Q: The target is a lipocalin-like domain-containing protein from Alphaproteobacteria.

Target sequence: MTRYMTAGAAAVAATLTMGSAALADAMPDLRGTWTASQTTVSPSNANTATAPRFNTSEWVLEIQAQHENVFWGPSMWRRNAMDDWTMYEATGSISQDGSGKIGIVETAADPTSGVNALIDARYEDGKIYADFRSLRTGTTYSTVLERQVN

Starting nanobody, numbered sequentially along the chain: QVQLVETGGGLVQPGGSLRLSCTASGFTFNLHYMNWVRQAPGKGLEWLSGITGVVGITYYADSVKGRFTISRDNAKNTLYLQMNSLQPDDTAVYFCAKPEYFSVEYWRDPGYFDYWGQGTQVTVSS

Folding the sequences together gives this model.
Amino acid sequence: MTRYMTAGAAAVAATLTMGSAALADAMPDLRGTWTASQTTVSPSNANTATAPRFNTSEWVLEIQAQHENVFWGPSMWRRNAMDDWTMYEATGSISQDGSGKIGIVETAADPTSGVNALIDARYEDGKIYADFRSLRTGTTYSTVLERQVN
Amino acid sequence: QVQLVETGGGLVQPGGSLRLSCTASGFTFNLHYMNWVRQAPGKGLEWLSGITGVVGITYYADSVKGRFTISRDNAKNTLYLQMNSLQPDDTAVYFCAKPEYFSVEYWRDPGYFDYWGQGTQVTVSS
Repeated sequence: MTRYMTAGAAAVAATLTMGSAALADAMPDLRGTWTASQTTVSPSNANTATAPRFNTSEWVLEIQAQHENVFWGPSMWRRNAMDDWTMYEATGSISQDGSGKIGIVETAADPTSGVNALIDARYEDGKIYADFRSLRTGTTYSTVLERQVN
Repeated sequence: QVQLVETGGGLVQPGGSLRLSCTASGFTFNLHYMNWVRQAPGKGLEWLSGITGVVGITYYADSVKGRFTISRDNAKNTLYLQMNSLQPDDTAVYFCAKPEYFSVEYWRDPGYFDYWGQGTQVTVSS
């Protein structure tokens, strides 16, 4: 009793055409000046206001140093064009999984205040898509940072 | 090697104007916060003004606000200070300076600046 195996499939020549995209996620160099303007919402204060505040705010992130997947620089923000700029310090990381995900922590100059914001972001096609959440004020926005040249 | 070189000092009459220049080399100029600081005879260092990189956000000490204007030309790696309405109390050596790294806490404190030019003398006298 001999079973035969059907070997009707044609021999498949191995193609050395390599799969596409393994290098697509190289570590980006984020150093530079990044700017955005966005619609921003801030909560009403419990004792002084009855409504949230909406503004067009401006953000400048100056990434001055990067070492492997971590970076650092000043972060400047103003609530609207009539206000003075507030300075913060940003530290950030680029996910090592090739996804382009970025985490940024923004700290204030006042050491008793500590963390100003947590920012979840993504680098894609030369832009940083950022979700900003202030732990100090509750100010929130989503925006696109674009790299400025000279 | 970071180098900063100031020029443009001199003798000027009260009410006069001068423009100082600081030529920079050895670092990526347009990424760095730059400052003007002065030292009057017998006095400590006084921070005057600072300017951020590409966007050029400017800051001034109250003593010079409205009279002095900081600017930069990133294509020429040059920092400027336009000084108007000069008075005898403005007599000092003027320096450009920068920290190695920007500090949100100490950004206007000359004690935290790491790189300095040699300075240029400004004398306001009849």

A: None of these binders has been made or tested, so every structure and binding effect is a prediction.

Q: The first mutation is E to R at position 105, in the binder's CDR3. The glutamate only grazes target A109 and P111. What happens?

A: Predicted affinity is higher, and this variant becomes the current lead. R105 rests against target P111, probably because its longer side chain reaches that loop more easily. Binder V54 also gains a backbone hydrogen bond to target E62.

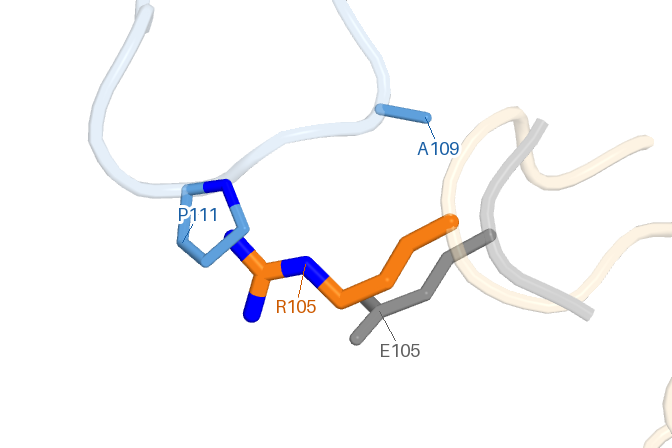
E to R at position 105, with the old side chain gray, the new one orange, and target A109 and P111 blue. Only one of the repeated predictions is pictured each time, with dashes for its possible hydrogen bonds; the text goes by what most predictions agree on, which may be fewer bonds.

Q: What about I to V at position 57, in CDR2? The isoleucine lies against target V60, M76 and W85.

A: It ranks far lower, and the lead stands. No reliable binding pose emerges, so new contacts are unknown. Valine is just one carbon smaller, suggesting that this hydrophobic patch needs isoleucine's reach.

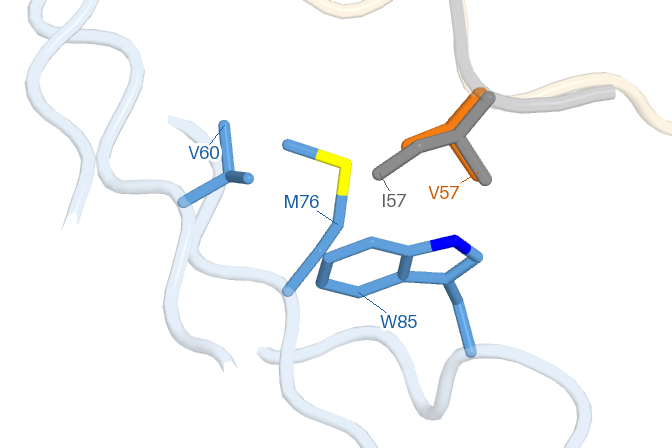
I to V at position 57, with target V60, M76 and W85.

Q: Next come V to E at position 54 and V to A at position 104. V54 touches target T33 and N150, while V104 contacts target M87, Y88, E89, A108 and A109.

A: The pair is computed to be unfavorable and is dropped. E54 loses target N150, and A104 loses target A108 but adds a backbone hydrogen bond to E89. Reduced packing at either position could be responsible.

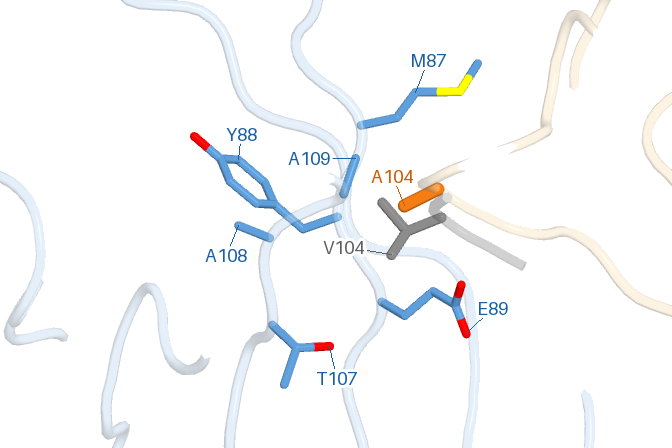
V to A at position 104, with target M87, Y88, E89 and T107 to A109.

Q: Suppose V to E at position 54 comes with H to A at position 32 and R to K at position 108. H32 brushes target Q64, and R108 has no stable contact.

A: Predicted affinity is about the same, so the lead stays. E54 retains valine's contacts, and neither A32 nor K108 engages the target. All three mutations seem tolerated, though their effects could cancel.

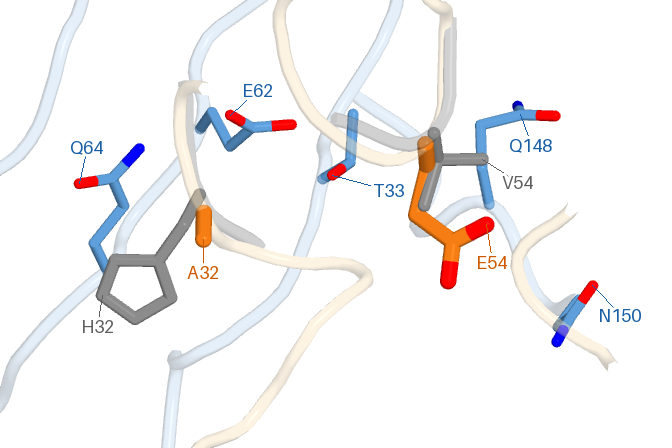
V to E at position 54 and H to A at position 32, with target T33, E62, Q64 and N150.

Q: And H to A at position 32, beside target Q64, with V to A at position 104, on the target's M87 to E89 strand?

A: This variant ranks lower and is set aside. A32 makes no lasting contact, and A104 loses target M87 and A108 despite its backbone bond to E89. Since A32 appears tolerated in the previous variant, the smaller side chain at 104 is the likelier cause.

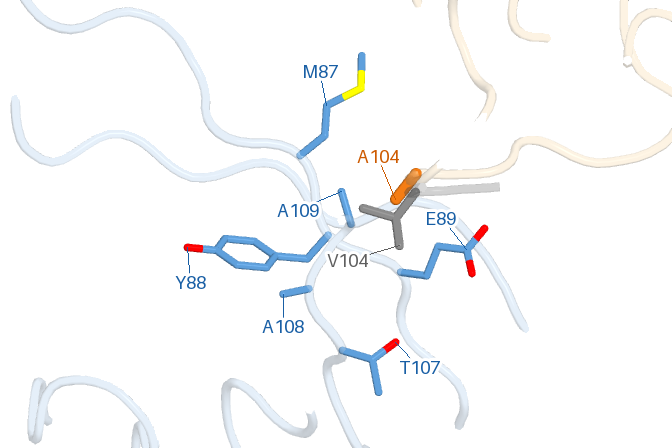
V to A at position 104, with target M87, Y88, E89, A108 and A109.

Q: How about V to K at position 54, I to A at position 57 and V to G at position 104? The old residues cover patches around target T33, M76 and Y88, respectively.

A: Predicted affinity is much lower, and none is kept. The binder cannot be placed with confidence. Stripping two hydrophobic side chains is a plausible cause, but the three effects cannot be separated.

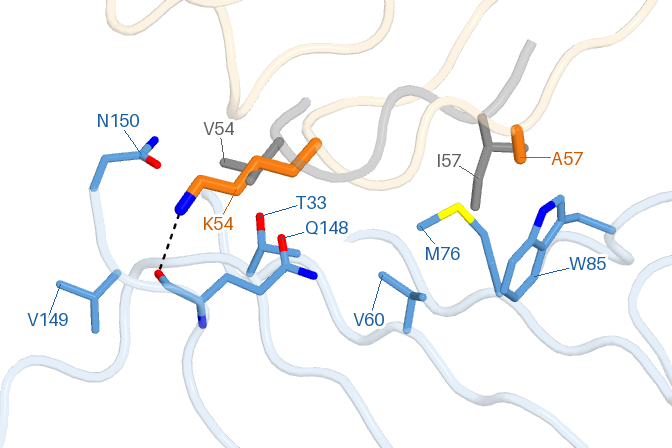
V to K at position 54 and I to A at position 57, with target T33, V60, M76, W85 and N150.

Q: What does V to S at position 54 do alone, where valine meets target T33 and N150?

A: The ranking hardly moves, and the lead keeps valine. Serine loses target N150 but hydrogen bonds to T33 and preserves the backbone bond to E62. The polar contact may offset the lost packing.

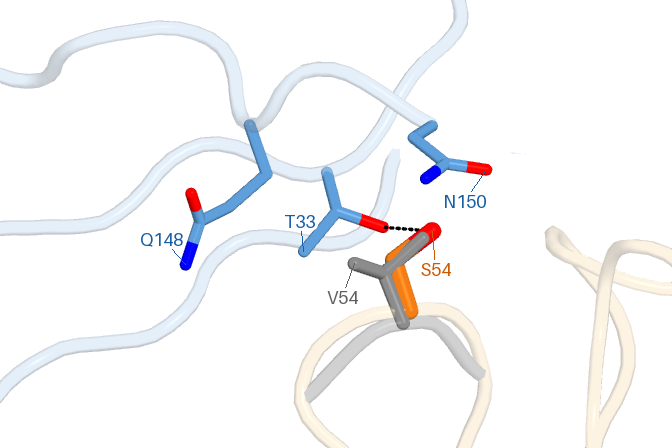
V to S at position 54, with target T33, Q148 and N150.

Q: And V to H at position 104, where valine sits against the target's M87 to E89 strand, A108 and A109?

A: It is computed to be strongly unfavorable and is discarded. There is no trustworthy pose to inspect, but the bulkier, more polar ring may not fit there.

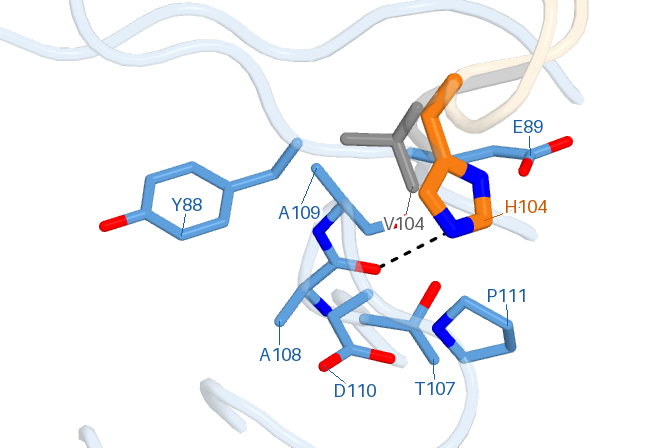
V to H at position 104, with target Y88, E89 and T107 to P111.

Q: Next are G to A at position 53 and Y to F at position 101. The glycine backbone hydrogen bonds to target E62, and the tyrosine leans on target W72.

A: This variant ranks higher and becomes the current lead. F101 keeps W72, while A53 only skims target T33 and E62. Binder positions 53 and 54 lose their backbone bonds to E62, but binder Y33 now packs against target E62 and P74, and binder L31 against target R31. The added methyl may shift how the loops settle, though neither mutation is isolated.

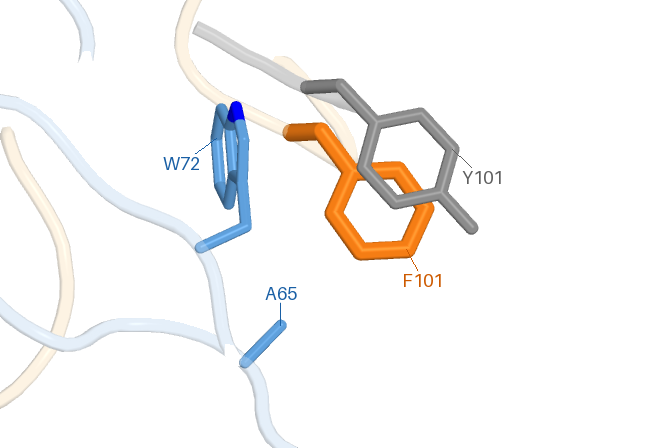
Y to F at position 101, with target A65 and W72.

Q: What about A to G at position 53 with V to E at position 54? A53 lightly touches target T33 and E62, and V54 now contacts target T33, Q148 and N150.

A: Predicted affinity is far lower, so the lead holds. G53 regains its backbone bond, but E54 packs only against target T33, and binder Y33 loses its packing on target E62 and P74. Glutamate at 54 appears tolerated earlier, which hints that A53 matters, although valine may also count for more in this lead.

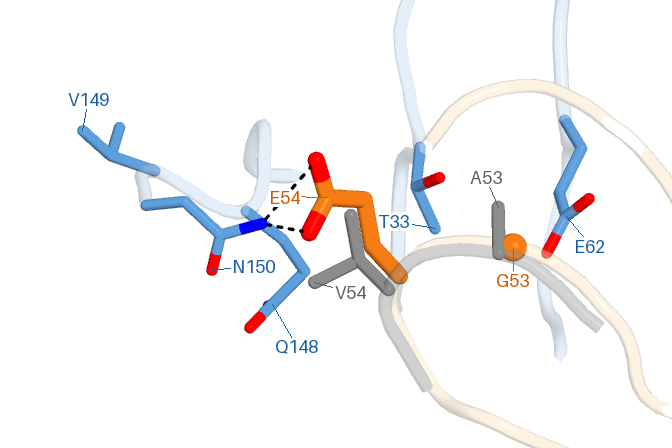
A to G at position 53 and V to E at position 54, with target T33, E62 and Q148 to N150.

Q: Consider Y to A at position 33, in CDR1, with V to K at position 54. Y33 hydrogen bonds to target E62 and packs against it and P74; V54 meets target T33, Q148 and N150.

A: The variant ranks much lower and is dropped. A33 has no stable contact, and binder L31 loses target R31, G32 and Q64. K54 keeps target T33 and bonds to the Q148 backbone, while binder A53 and I57 gain contacts with target E62 and V60, respectively. Losing tyrosine may unseat CDR1, though lysine could contribute.

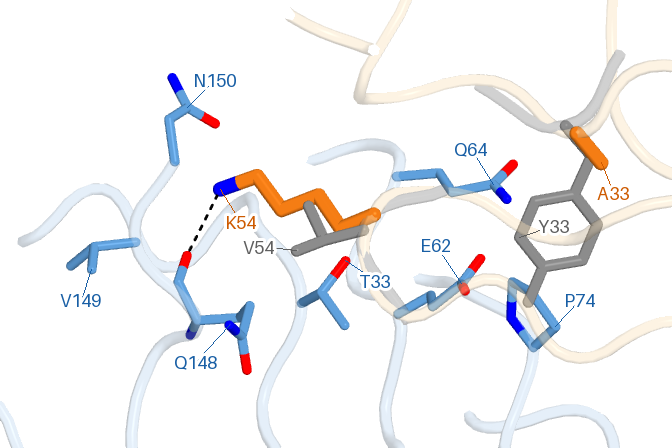
Y to A at position 33 and V to K at position 54, with target T33, E62, P74 and Q148.

Q: What follows from F to W at position 101 and R to K at position 105? The old residues rest on target W72 and P111, respectively.

A: The pair is computed to be roughly neutral and is not adopted. W101 keeps W72 and adds target A65, whereas K105 leaves P111 and just grazes target A109. A gain and a loss may balance.

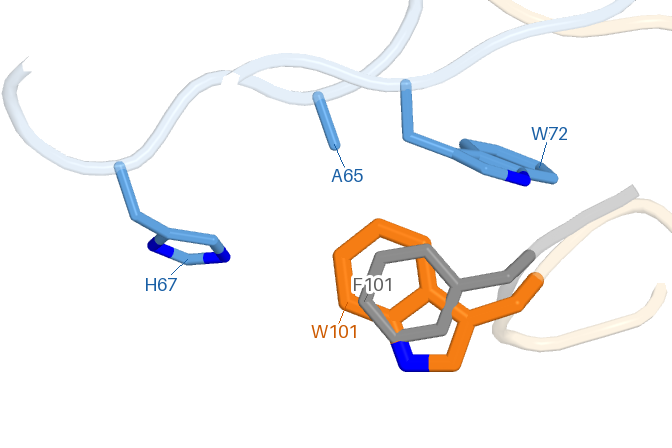
F to W at position 101, with target A65, H67 and W72.

Q: And Y to L at position 33 with F to I at position 102? Y33 engages target E62 and P74, and F102 lies on target P74 and M87.

A: Predicted affinity is essentially unchanged, and the lead stays. L33 merely brushes M87, but I102 keeps phenylalanine's partners, adding target W72 and a backbone bond to Q64. Binder H32 also meets Q64, and binder A53 bonds to E62 through its backbone. These gains may compensate for the tyrosine.

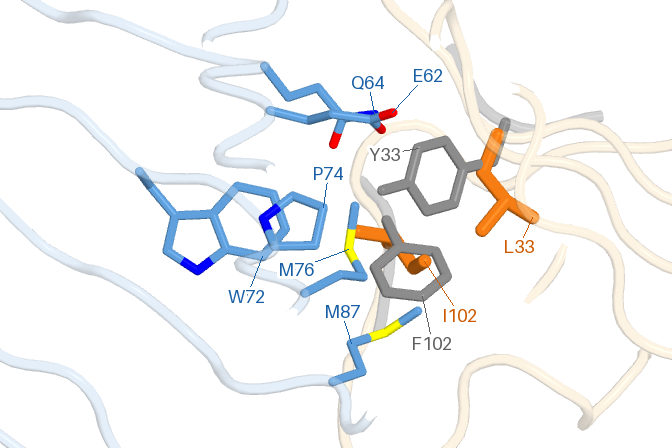
Y to L at position 33 and F to I at position 102, with target E62, Q64, W72, P74 and M87.

Q: Suppose A to G at position 53 and V to E at position 54, both beside target T33, are joined by V to A at position 104, where valine contacts target M87 to E89 and A109.

A: This variant ranks far lower, leaving the lead unchanged. G53 and A104 make backbone bonds to target E62 and E89, respectively, but E54 loses target Q148 and N150, and A104 loses target M87. Binder L31 no longer packs against target R31, nor binder Y33 against target E62 and P74. The first two mutations already rank far lower as a pair, so they may explain much of the drop.

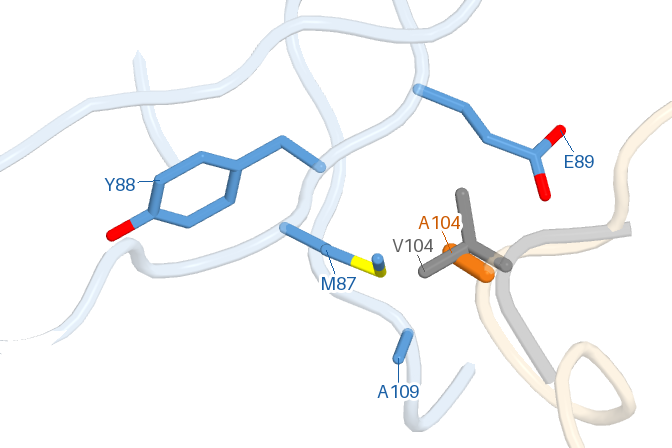
V to A at position 104, with target M87, Y88, E89 and A109.

Q: How about F to Y at position 101, F to D at position 102 and V to A at position 104? F101 touches target W72, F102 target P74 and M87, and V104 target M87 to E89 and A109.

A: The combination is computed to be favorable and becomes the current lead. Y101 keeps W72, and D102 trades hydrophobic contacts for packing and a hydrogen bond with target Q64. A104 retains valine's partners and adds a backbone bond to E89. Binder S103 also bonds to E89, and binder L31 packs against Q64. These polar contacts may let alanine suit a position where it previously accompanies losses, but no single mutation can take the credit.

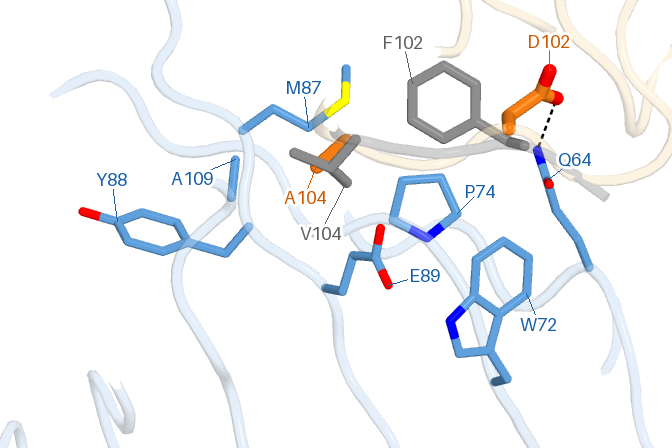
F to D at position 102 and V to A at position 104, with target Q64, P74, M87, E89 and A109.

Q: Which design ranks highest overall?

A: That one, carrying A53, D102, A104 and R105, with position 101 back to tyrosine. Its predicted affinity is far higher than the starting design's, and its interface is modelled with confidence.

Final sequence: QVQLVETGGGLVQPGGSLRLSCTASGFTFNLHYMNWVRQAPGKGLEWLSGITAVVGITYYADSVKGRFTISRDNAKNTLYLQMNSLQPDDTAVYFCAKPEYDSARYWRDPGYFDYWGQGTQVTVSS

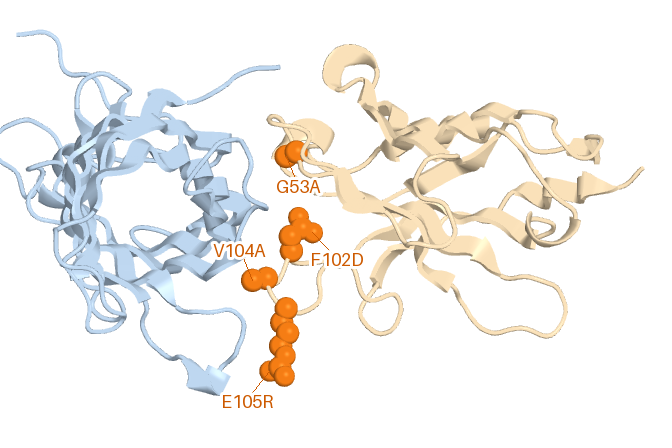
The final complex, with the target pale blue, the binder pale orange and side chains that differ from the start as orange spheres.

Q: What does this target want from a binder?

A: The predictions favor a hydrophobic center: I57 on target M76 and W85, an aromatic residue at 101 on target W72, and W107 on target M87. Around it, they favor L31 and Y33 engaging target Q64 and E62, alanine at 53, and R105 reaching target P111. Position 104 suits a compact side chain, either valine or, alongside Y101 and D102, alanine. Position 102 can offer hydrophobic packing or a hydrogen bond, and 54 tolerates serine or glutamate in some settings.

They argue against shortening I57 or placing histidine at 104 and, less certainly, against alanine at 33 or restoring glycine at 53.